# Side-chain replacements in a nanobody against a ferritin-like protein

The target was a ferritin-like domain-containing protein from Cystobacterineae. Its site was a helical surface on which aliphatic and aromatic side chains lay among several charged ones, and the binder was a nanobody (VHH).

Target sequence: MSCEAPLVCDGRRPEGLCSDGAVAKGTPVLGALFAKMAHLEAASVPAFERLAEELAGHGAPEHLVRAARRSAKDEVRHAEAMESLARRHGAPMPELQVQPFQPRSLEALAIENAVEGCVRETYGALLAGWQARSAEDAQVRESLGTIAPDELRHAELSLAIDAWAMEQLSPEARERVNAARREAWRQLEQDASASHLPDEVVRLSGLPSADVASRLVRALASELMPGALA

Starting nanobody sequence: QWQLVESGGGLVQAGGSLRLSCTASGFTIIIDIMGWYRQTAGNEREWVAFISFLSKTNYADSVKGRFTISRDNAKNTVYLQMNSLKPEDTAVYYCATKPIFDEGKKSWGQGTPVTVSS

This is the structural model for those sequences.
């Protein structure tokens, strides 16, 4: 059940991701958290590389393609930073396994971008900034302080890609993308509400409590897709 | 200690331009909605412009097309570019944070006066 695991939103899940960032039983909770974050950052590298390839193949503006390539490079550095935190807290780097992909339709790319980028990464950018302000652990504050501006740029990129893709899509395809976006907001709020972490982990990592996390998701959804959460 | 410091105000002729800056210290602005307000003597502060942490902007009708809000998170700074200034834009301009959810702690700067002469 995803509601019993820590929610991590610090990157994109590429199509074909078949590893889950799990670490050995008995690993300290804070270390397991950072290992899961490191795993998602690592998975984001191929996610952004493939995004750049797919954007170019669909004739997207060159500045979007370049920004996606830059985002892949950012995620290498972020994965290294989160791995360092994980190892400090007794967790090894979990293996990453991503299946090969074939370039997809614009609609499939737009759905993934809406779900992983516009919804999940936008919340992840907010969380990174929140952790940079709130964490008691100084290394966490420092690491997330350098990551947060990059994650904000990734969220802005996702919104720009969405705007471009929606202009190209048929009305029927646009509605399918919007339906996926609405469901992603609903699922994210549920996951945030269910993500109970020990008080010590909340304090040290700076991640919000479930109540605060739910309120943050609702505030973002209200700005980005009014009415998505009734 | 959290501070917002405005600068860039002054005296300018009608039709002129000014660029206001607001720099935060003691906290990072990356997750905040940032805004500019203005106040004339004897009146309540009125909002002028907002910018979300995702750089979405919103403007009061009286300044649309003339004013531009922007942010530079690396410098922890928000800007207000004011073009085509009118005498009625004369006010003390304040920078403020707006929290993402309604818990309500708003931080204000001390203000920078702007005078637009006819």
């Amino acid at each position: 059940m995803s509601c019993e695991a820590p929610l991590v939103c610090d990157g994109r899940r590429p199509e074909g991701l078949c590893s889950d960032g799990a670490v050995a039983k008995g690993t300290p909770v804070l270390g397991a958290l950072f290992a899961k974050m490191a795993h998602l950052e690592a998975a984001s590298v191929p996610a952004f590389e493939r995004l750049a390839e797919e954007l170019a193949g669909h004739g997207a503006p060159e500045h979007l393609v370049r920004a996606a390539r830059r985002s892949a490079k950012d995620e290498v550095r972020h994965a290294e930073a989160m791995e360092s935190l994980a190892r400090r807290h007794g967790a090894p780097m979990p293996e990453l396994q991503v299946q090969p992909f074939q370039p997809r339709s614009l609609e499939a790319l737009a759905i993934e971008n809406a779900v992983e980028g516009c919804v999940r990464e936008t919340y992840g950018a907010l969380l990174a900034g929140w952790q940079a302000r709130s964490a008691e652990d100084a290394q966490v504050r420092e690491s997330l302080g350098t990551i947060a501006p990059d994650e904000l740029r990734h969220a802005e990129l996702s919104l720009a890609i969405d705007a471009w893709a929606m202009e190209q899509l048929s009305p029927e395809a646009r509605e399918r993308v919007n339906a996926a976006r609405r469901e992603a907001w609903r699922q994210l709020e549920q996951d945030a509400s269910a993500s109970h972490l020990p008080d010590e982990v909340v304090r040290l990592s700076g991640l919000p409590s479930a109540d605060v996390a739910s309120r943050l998701v609702r505030a973002l959804a209200s700005e980005l897709m009014p009415g998505a959460l009734a | 200690q959290w501070q917002l410091v405005e600068s860039g105000g002054g005296l300018v002729q009608a039709g002129g331009s000014l660029r206001l800056s607001c720099t935060a210290s003691g906290f990072t602005i990356i997750i905040d909605i940032m805004g500019w307000y203005r106040q004339t003597a004897g009146n309540e502060r009125e909002w002028v412009a907002f910018i979300s942490f995702l750089s979405k902007t919103n403007y009061a009708d009286s300044v649309k097309g003339r004013f531009t809000i922007s942010r530079d998170n690396a410098k922890n700074t928000v800007y207000l570019q004011m073009n085509s200034l009118k005498p009625e834009d004369t006010a003390v301009y304040y920078c403020a944070t707006k929290p993402i959810f309604d818990e309500g702690k708003k931080s204000w700067g001390q203000g920078t006066p702007v005078t637009v002469s006819s």

All structures and outcomes were computed from predicted interfaces, and none was measured. Residues are numbered sequentially along each chain, without an antibody numbering scheme.

In the starting model, the nanobody's CDR1 loop lay against target R133 and the region around A148, CDR2 against L152 and E223, and CDR3 against L126, W130 and L216. Each variant was built from the best design so far, called the incumbent, and compared with it.

## F101Y and E103P

The CDR3 replacements F101Y and E103P left predicted binding essentially unchanged. Tyrosine kept the phenylalanine's contacts with target W130, R215 and L216 and also reached V212. Binder E103 had only grazed target R215, and proline made no stable contact. The starting design remained the incumbent.

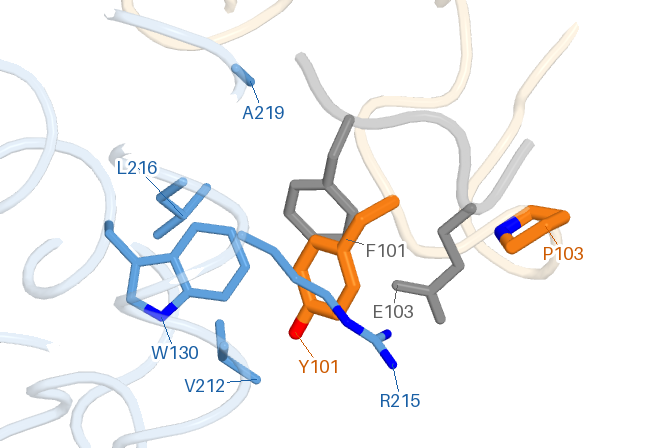
F101Y and E103P near target W130, V212, R215 and L216, with old side chains in gray, new ones in orange and target residues in blue. In every panel, a dashed line is a polar contact in that particular model; the text follows the consensus of the predictions, so the two can differ.

## I30F

With I30F in CDR1, computed binding stayed about level. The ring, like isoleucine, lay against target A148 and L152, but it exchanged P149 for G129, while binder L54 lost target L159. The added bulk brought no evident benefit and was not kept.

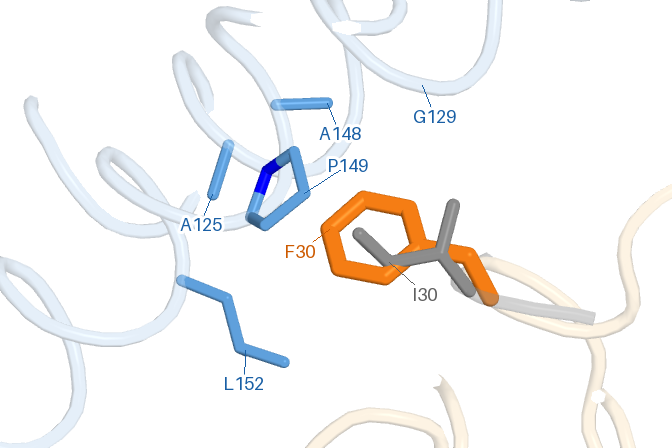
I30F beside target G129, A148, P149 and L152.

## F53M and F101Y

Combining F53M in CDR2 with F101Y in CDR3 improved predicted binding. Residue 53 kept target L152 but moved from L220 to L126, the tyrosine again added V212, and binder I100 gained target L220. Flexible methionine may have fitted among these leucines more easily than a rigid ring, although neither replacement was tested alone. Both entered the new incumbent.

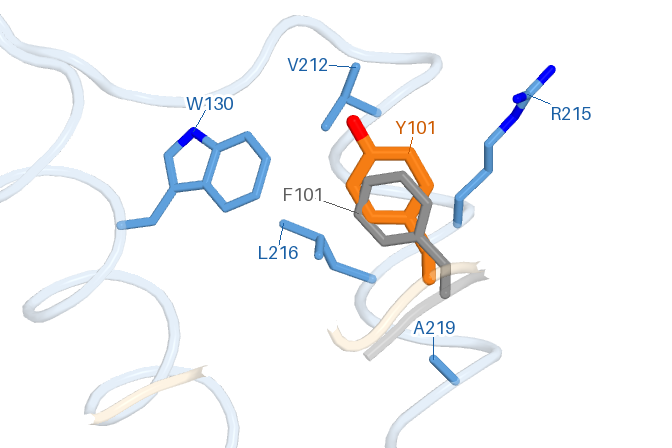
F101Y among target W130, V212, R215 and L216.

## I100L

Predicted binding was stronger after I100L in CDR3. Isoleucine had rested on target L126, A219 and L220, whereas leucine met W130 and L216, which binder Y101 also contacted. Because the two isomers differ in where they branch, the gain probably reflected a better fit of shape to this nonpolar patch. The replacement was carried forward.

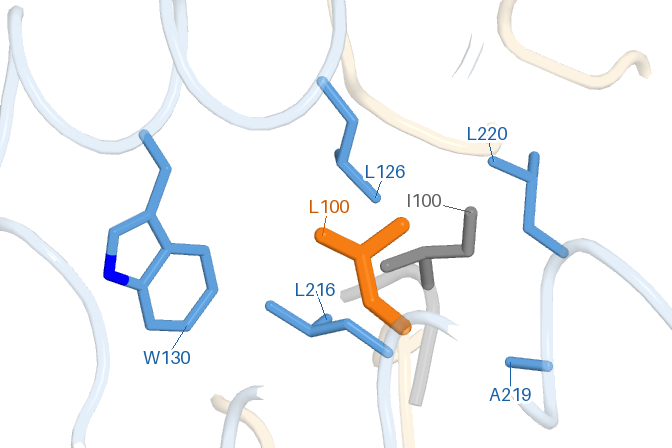
I100L with target L126, W130, L216, A219 and L220.

## I30F in the L100 background

On this incumbent, I30F reduced predicted binding. Phenylalanine retained target A148 and L152 and lost P149, this time without gaining G129. A replacement that had been neutral was now rejected, suggesting that the fit of the ring depended on the rest of the interface.

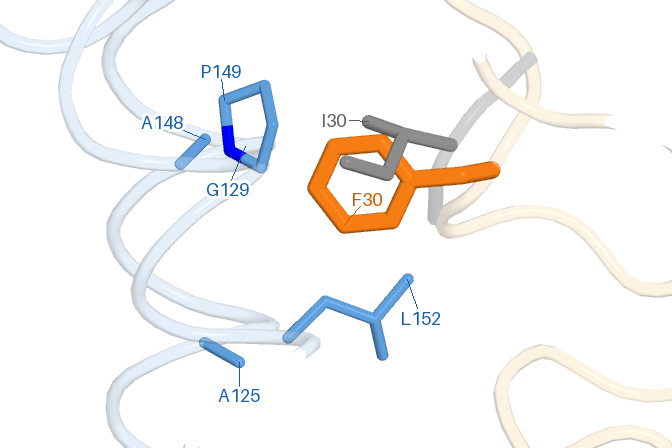
I30F near target A148, P149 and L152.

## I30F and E103D

Computed binding went down when I30F was paired with E103D in CDR3. The ring again gave up target P149. In the incumbent, binder E103 formed a salt bridge with target R215, but aspartate, one methylene shorter, held no lasting contact. Since I30F was unfavorable alone, the cost of losing the bridge was unclear. Neither replacement was kept.

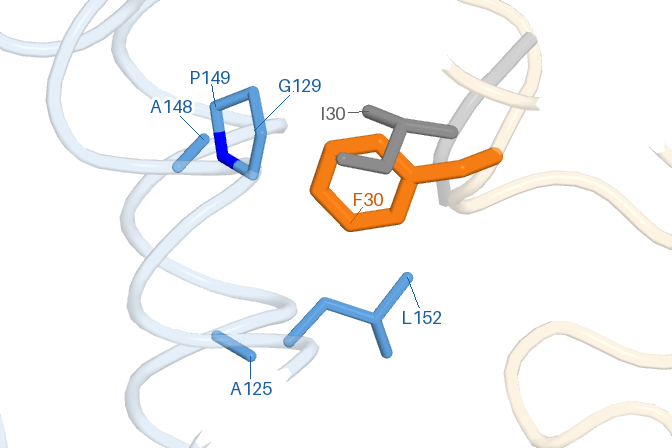
I30F, from the paired variant, with target A148, P149 and L152.

## D32W

D32W in CDR1 made predicted binding much weaker. Aspartate had formed a salt bridge with target R133; tryptophan lay against the arginine but offered no countercharge. Binder T28 also lost its backbone hydrogen bond to R133, binder I31 its contact with that residue, and binder L100 its contact with target W130. The salt bridge thus appeared to help position its neighbors, and D32 stayed.

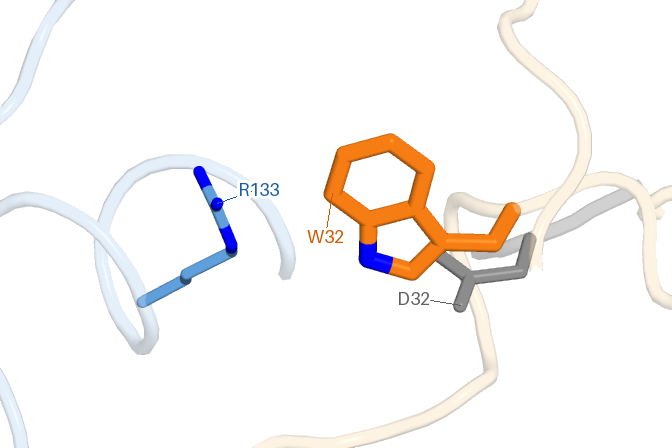
D32W next to target R133.

## I31H

A large fall in computed binding followed I31H in CDR1. Isoleucine had fitted against target L126, G129, W130 and R133. Histidine kept only G129 of these, turning toward P149 and A148 and hydrogen-bonding to the latter's backbone.

The nanobody shifted as well: its F27 gained target R133 and its I33 gained A219 and L220, but its I30 lost P149, its L100 lost L216, and its S52 no longer bonded to E223. The new contacts apparently could not make up for the displaced aliphatic packing, and the variant was rejected.

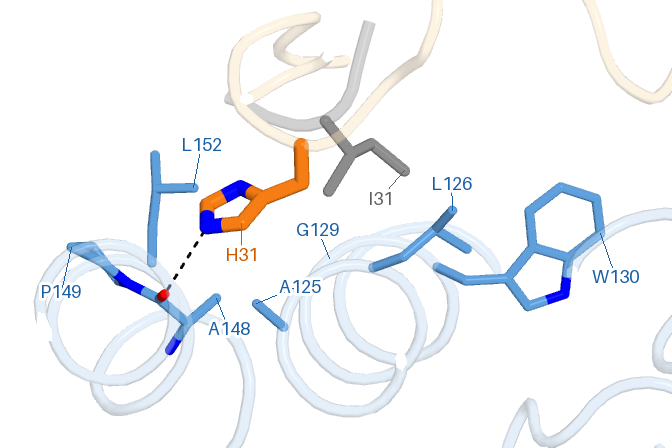
I31H among target L126, G129, W130, A148 and P149.

## S52H

Predicted binding was greatly reduced by S52H in CDR2. Histidine preserved the serine's hydrogen bond to target E223 and added packing there, while binder M53 gained target A125 and binder L54 gained L152. In CDR3, however, L100 lost both target W130 and L216. Accommodating the larger residue in this background may have unseated that loop, and serine was retained.

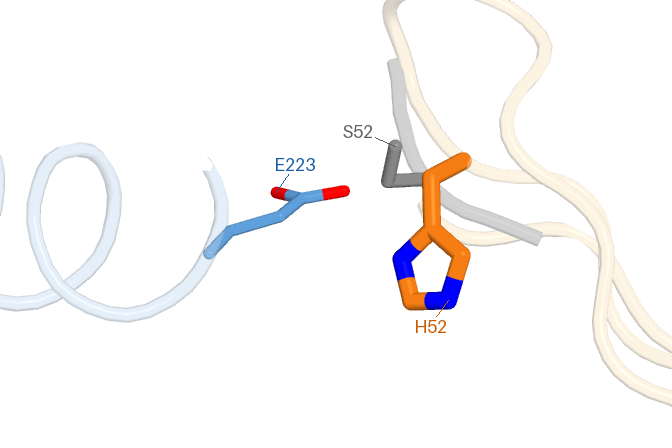
S52H beside target E223.

## D32K

D32K, a charge reversal in CDR1, sent computed binding sharply down. The variant could not be placed reliably on the target, so its contacts were unknown. Lysine would remove the salt bridge and probably repel target R133, which agreed with D32W in pointing to a need for negative charge. The incumbent stood.

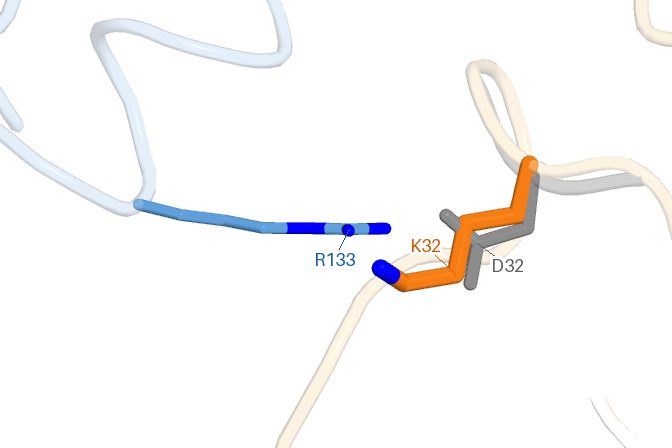
D32K near target R133, with the variant laid onto the incumbent's pose.

## F27Q and I31W

The CDR1 pair F27Q and I31W gave far weaker predicted binding. Residue 27 only brushed target R133 before and after. Tryptophan kept target G129 but left L126, W130 and R133 for A125, A148 and L152. Binder W2, in the framework, lost target R133, and binder I30 lost L152. The resemblance to I31H suggested that rings fitted poorly at position 31, though F27Q could also have contributed. Both were discarded.

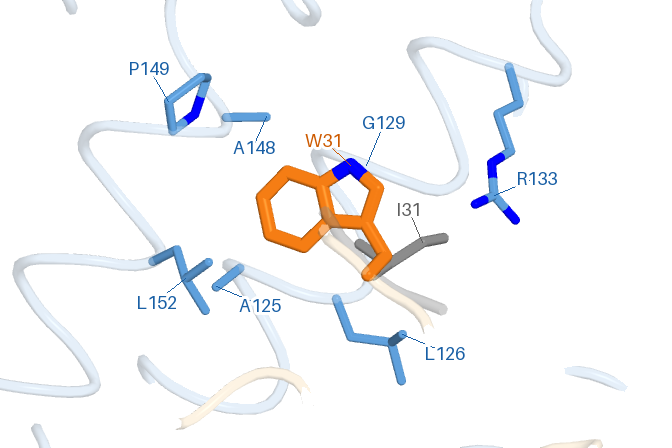
I31W with target A125, L126, G129, R133, A148 and L152.

## I30W

With I30W in CDR1, predicted binding was reduced. The indole kept target A148 and L152 and traded P149 for A125. Elsewhere, binder T28 lost its hydrogen bond to target R133, and binder L100 and Y101 lost target W130 and L216, respectively. The bulky ring seemed to disturb distant contacts, and it was not adopted.

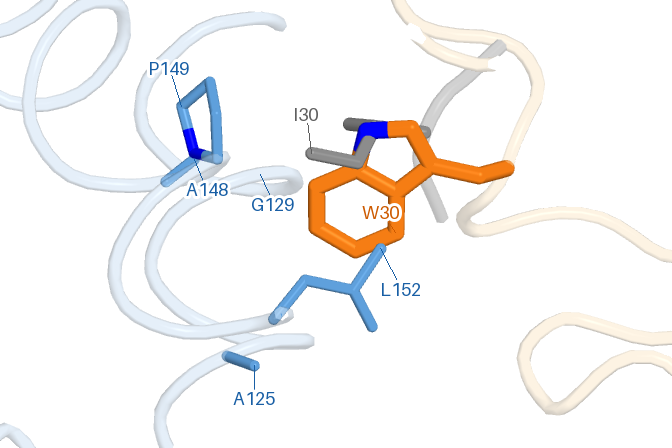
I30W beside target A125, A148, P149 and L152.

## D102W

D102W in CDR3 lowered computed binding. Aspartate had no persistent partner on the target, whereas tryptophan reached R133. Binder L100 meanwhile lost target W130, a cost that may have outweighed the new contact. The incumbent kept D102.

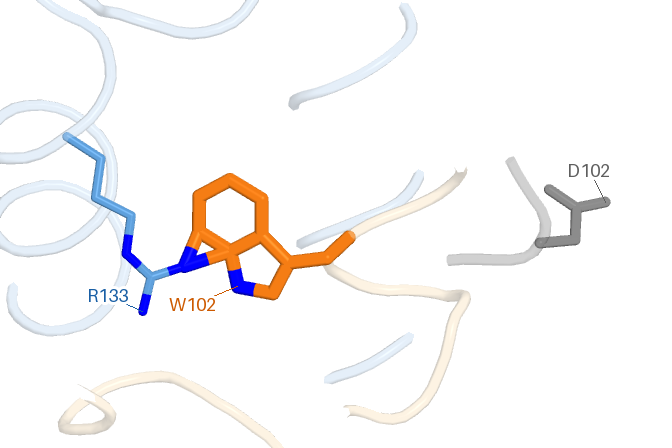
D102W near target R133, with the old binder laid onto the new pose.

## I30M

Computed binding went up with I30M in CDR1. Methionine kept target A148 and L152 and lost P149, just as phenylalanine had on the same incumbent, so the contacts alone did not explain the gain. An unbranched, flexible chain may have adapted to this surface better than isoleucine or either ring. This variant became the incumbent.

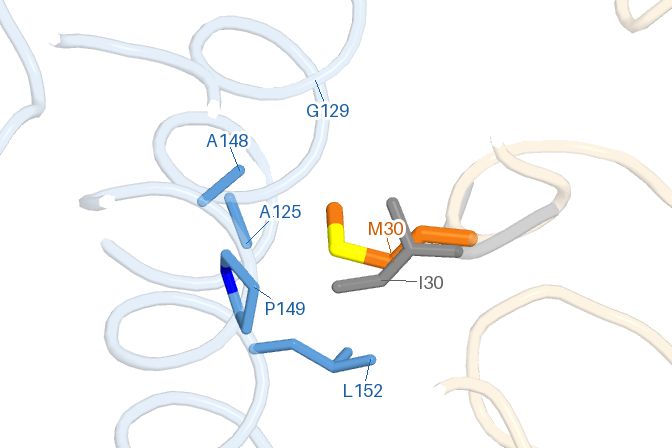
I30M near target A148, P149 and L152.

## S52H and L54F

Together, S52H and L54F in CDR2 left predicted binding about the same. Histidine lay against target E223 without the serine's hydrogen bond. Phenylalanine kept the leucine's contacts with target T122, L159 and L224, added L152, A155, E156, L220 and E223, and made a backbone hydrogen bond to E223. This broader packing may have offset a penalty from histidine, but S52H had been tested alone only before I30M, and L54F never was. The incumbent was retained.

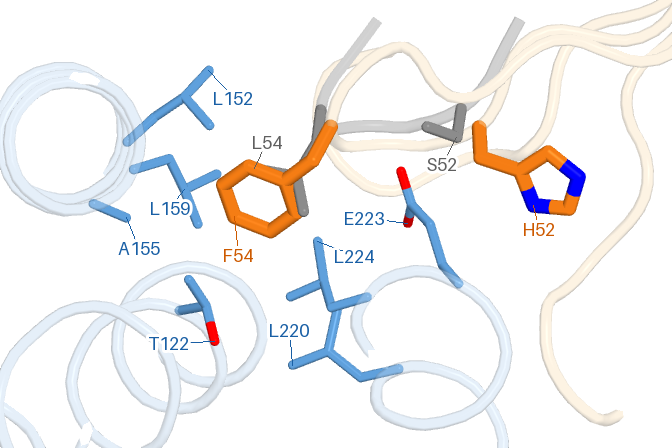
S52H and L54F among target T122, L152, A155, L159, L220, E223 and L224.

## The resulting design and the preferences of the site

The best design carried I30M, F53M, I100L and F101Y. Its predicted binding was far stronger than that of the start, and its interface was modelled with confidence.

Final nanobody sequence: QWQLVESGGGLVQAGGSLRLSCTASGFTIMIDIMGWYRQTAGNEREWVAFISMLSKTNYADSVKGRFTISRDNAKNTVYLQMNSLKPEDTAVYYCATKPLYDEGKKSWGQGTPVTVSS

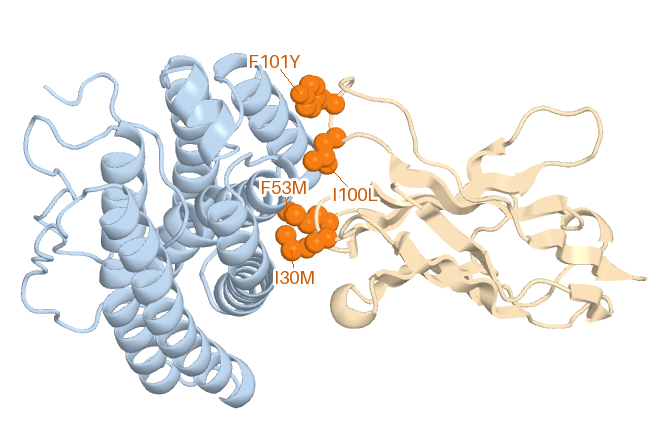
The final complex, with the target in pale blue, the binder in pale orange and side chains that differ from the start as orange spheres.

In CDR1, the predictions favored an acidic residue at position 32 facing target R133, which binder W2, T28 and I31 also contacted. They favored a compact aliphatic side chain at 31, against target L126, G129 and W130, and a flexible methionine at 30, against A148 and L152. In CDR3, leucine at 100 and an aromatic residue at 101 shared the patch formed by target W130 and L216.

In CDR2, the preferred design placed nonpolar M53 and L54 against the target's leucines, while the small, polar S52 hydrogen-bonded to target E223 and binder K56 bonded to that residue's backbone.

The predictions disfavored removing or reversing the charge at binder position 32, rings at 31, histidine alone at 52 and tryptophan at 102, and rings at 30 were neutral at best. Added bulk often made new contacts without improving predicted binding, particularly when it loosened the hold on target R133, W130 or L216.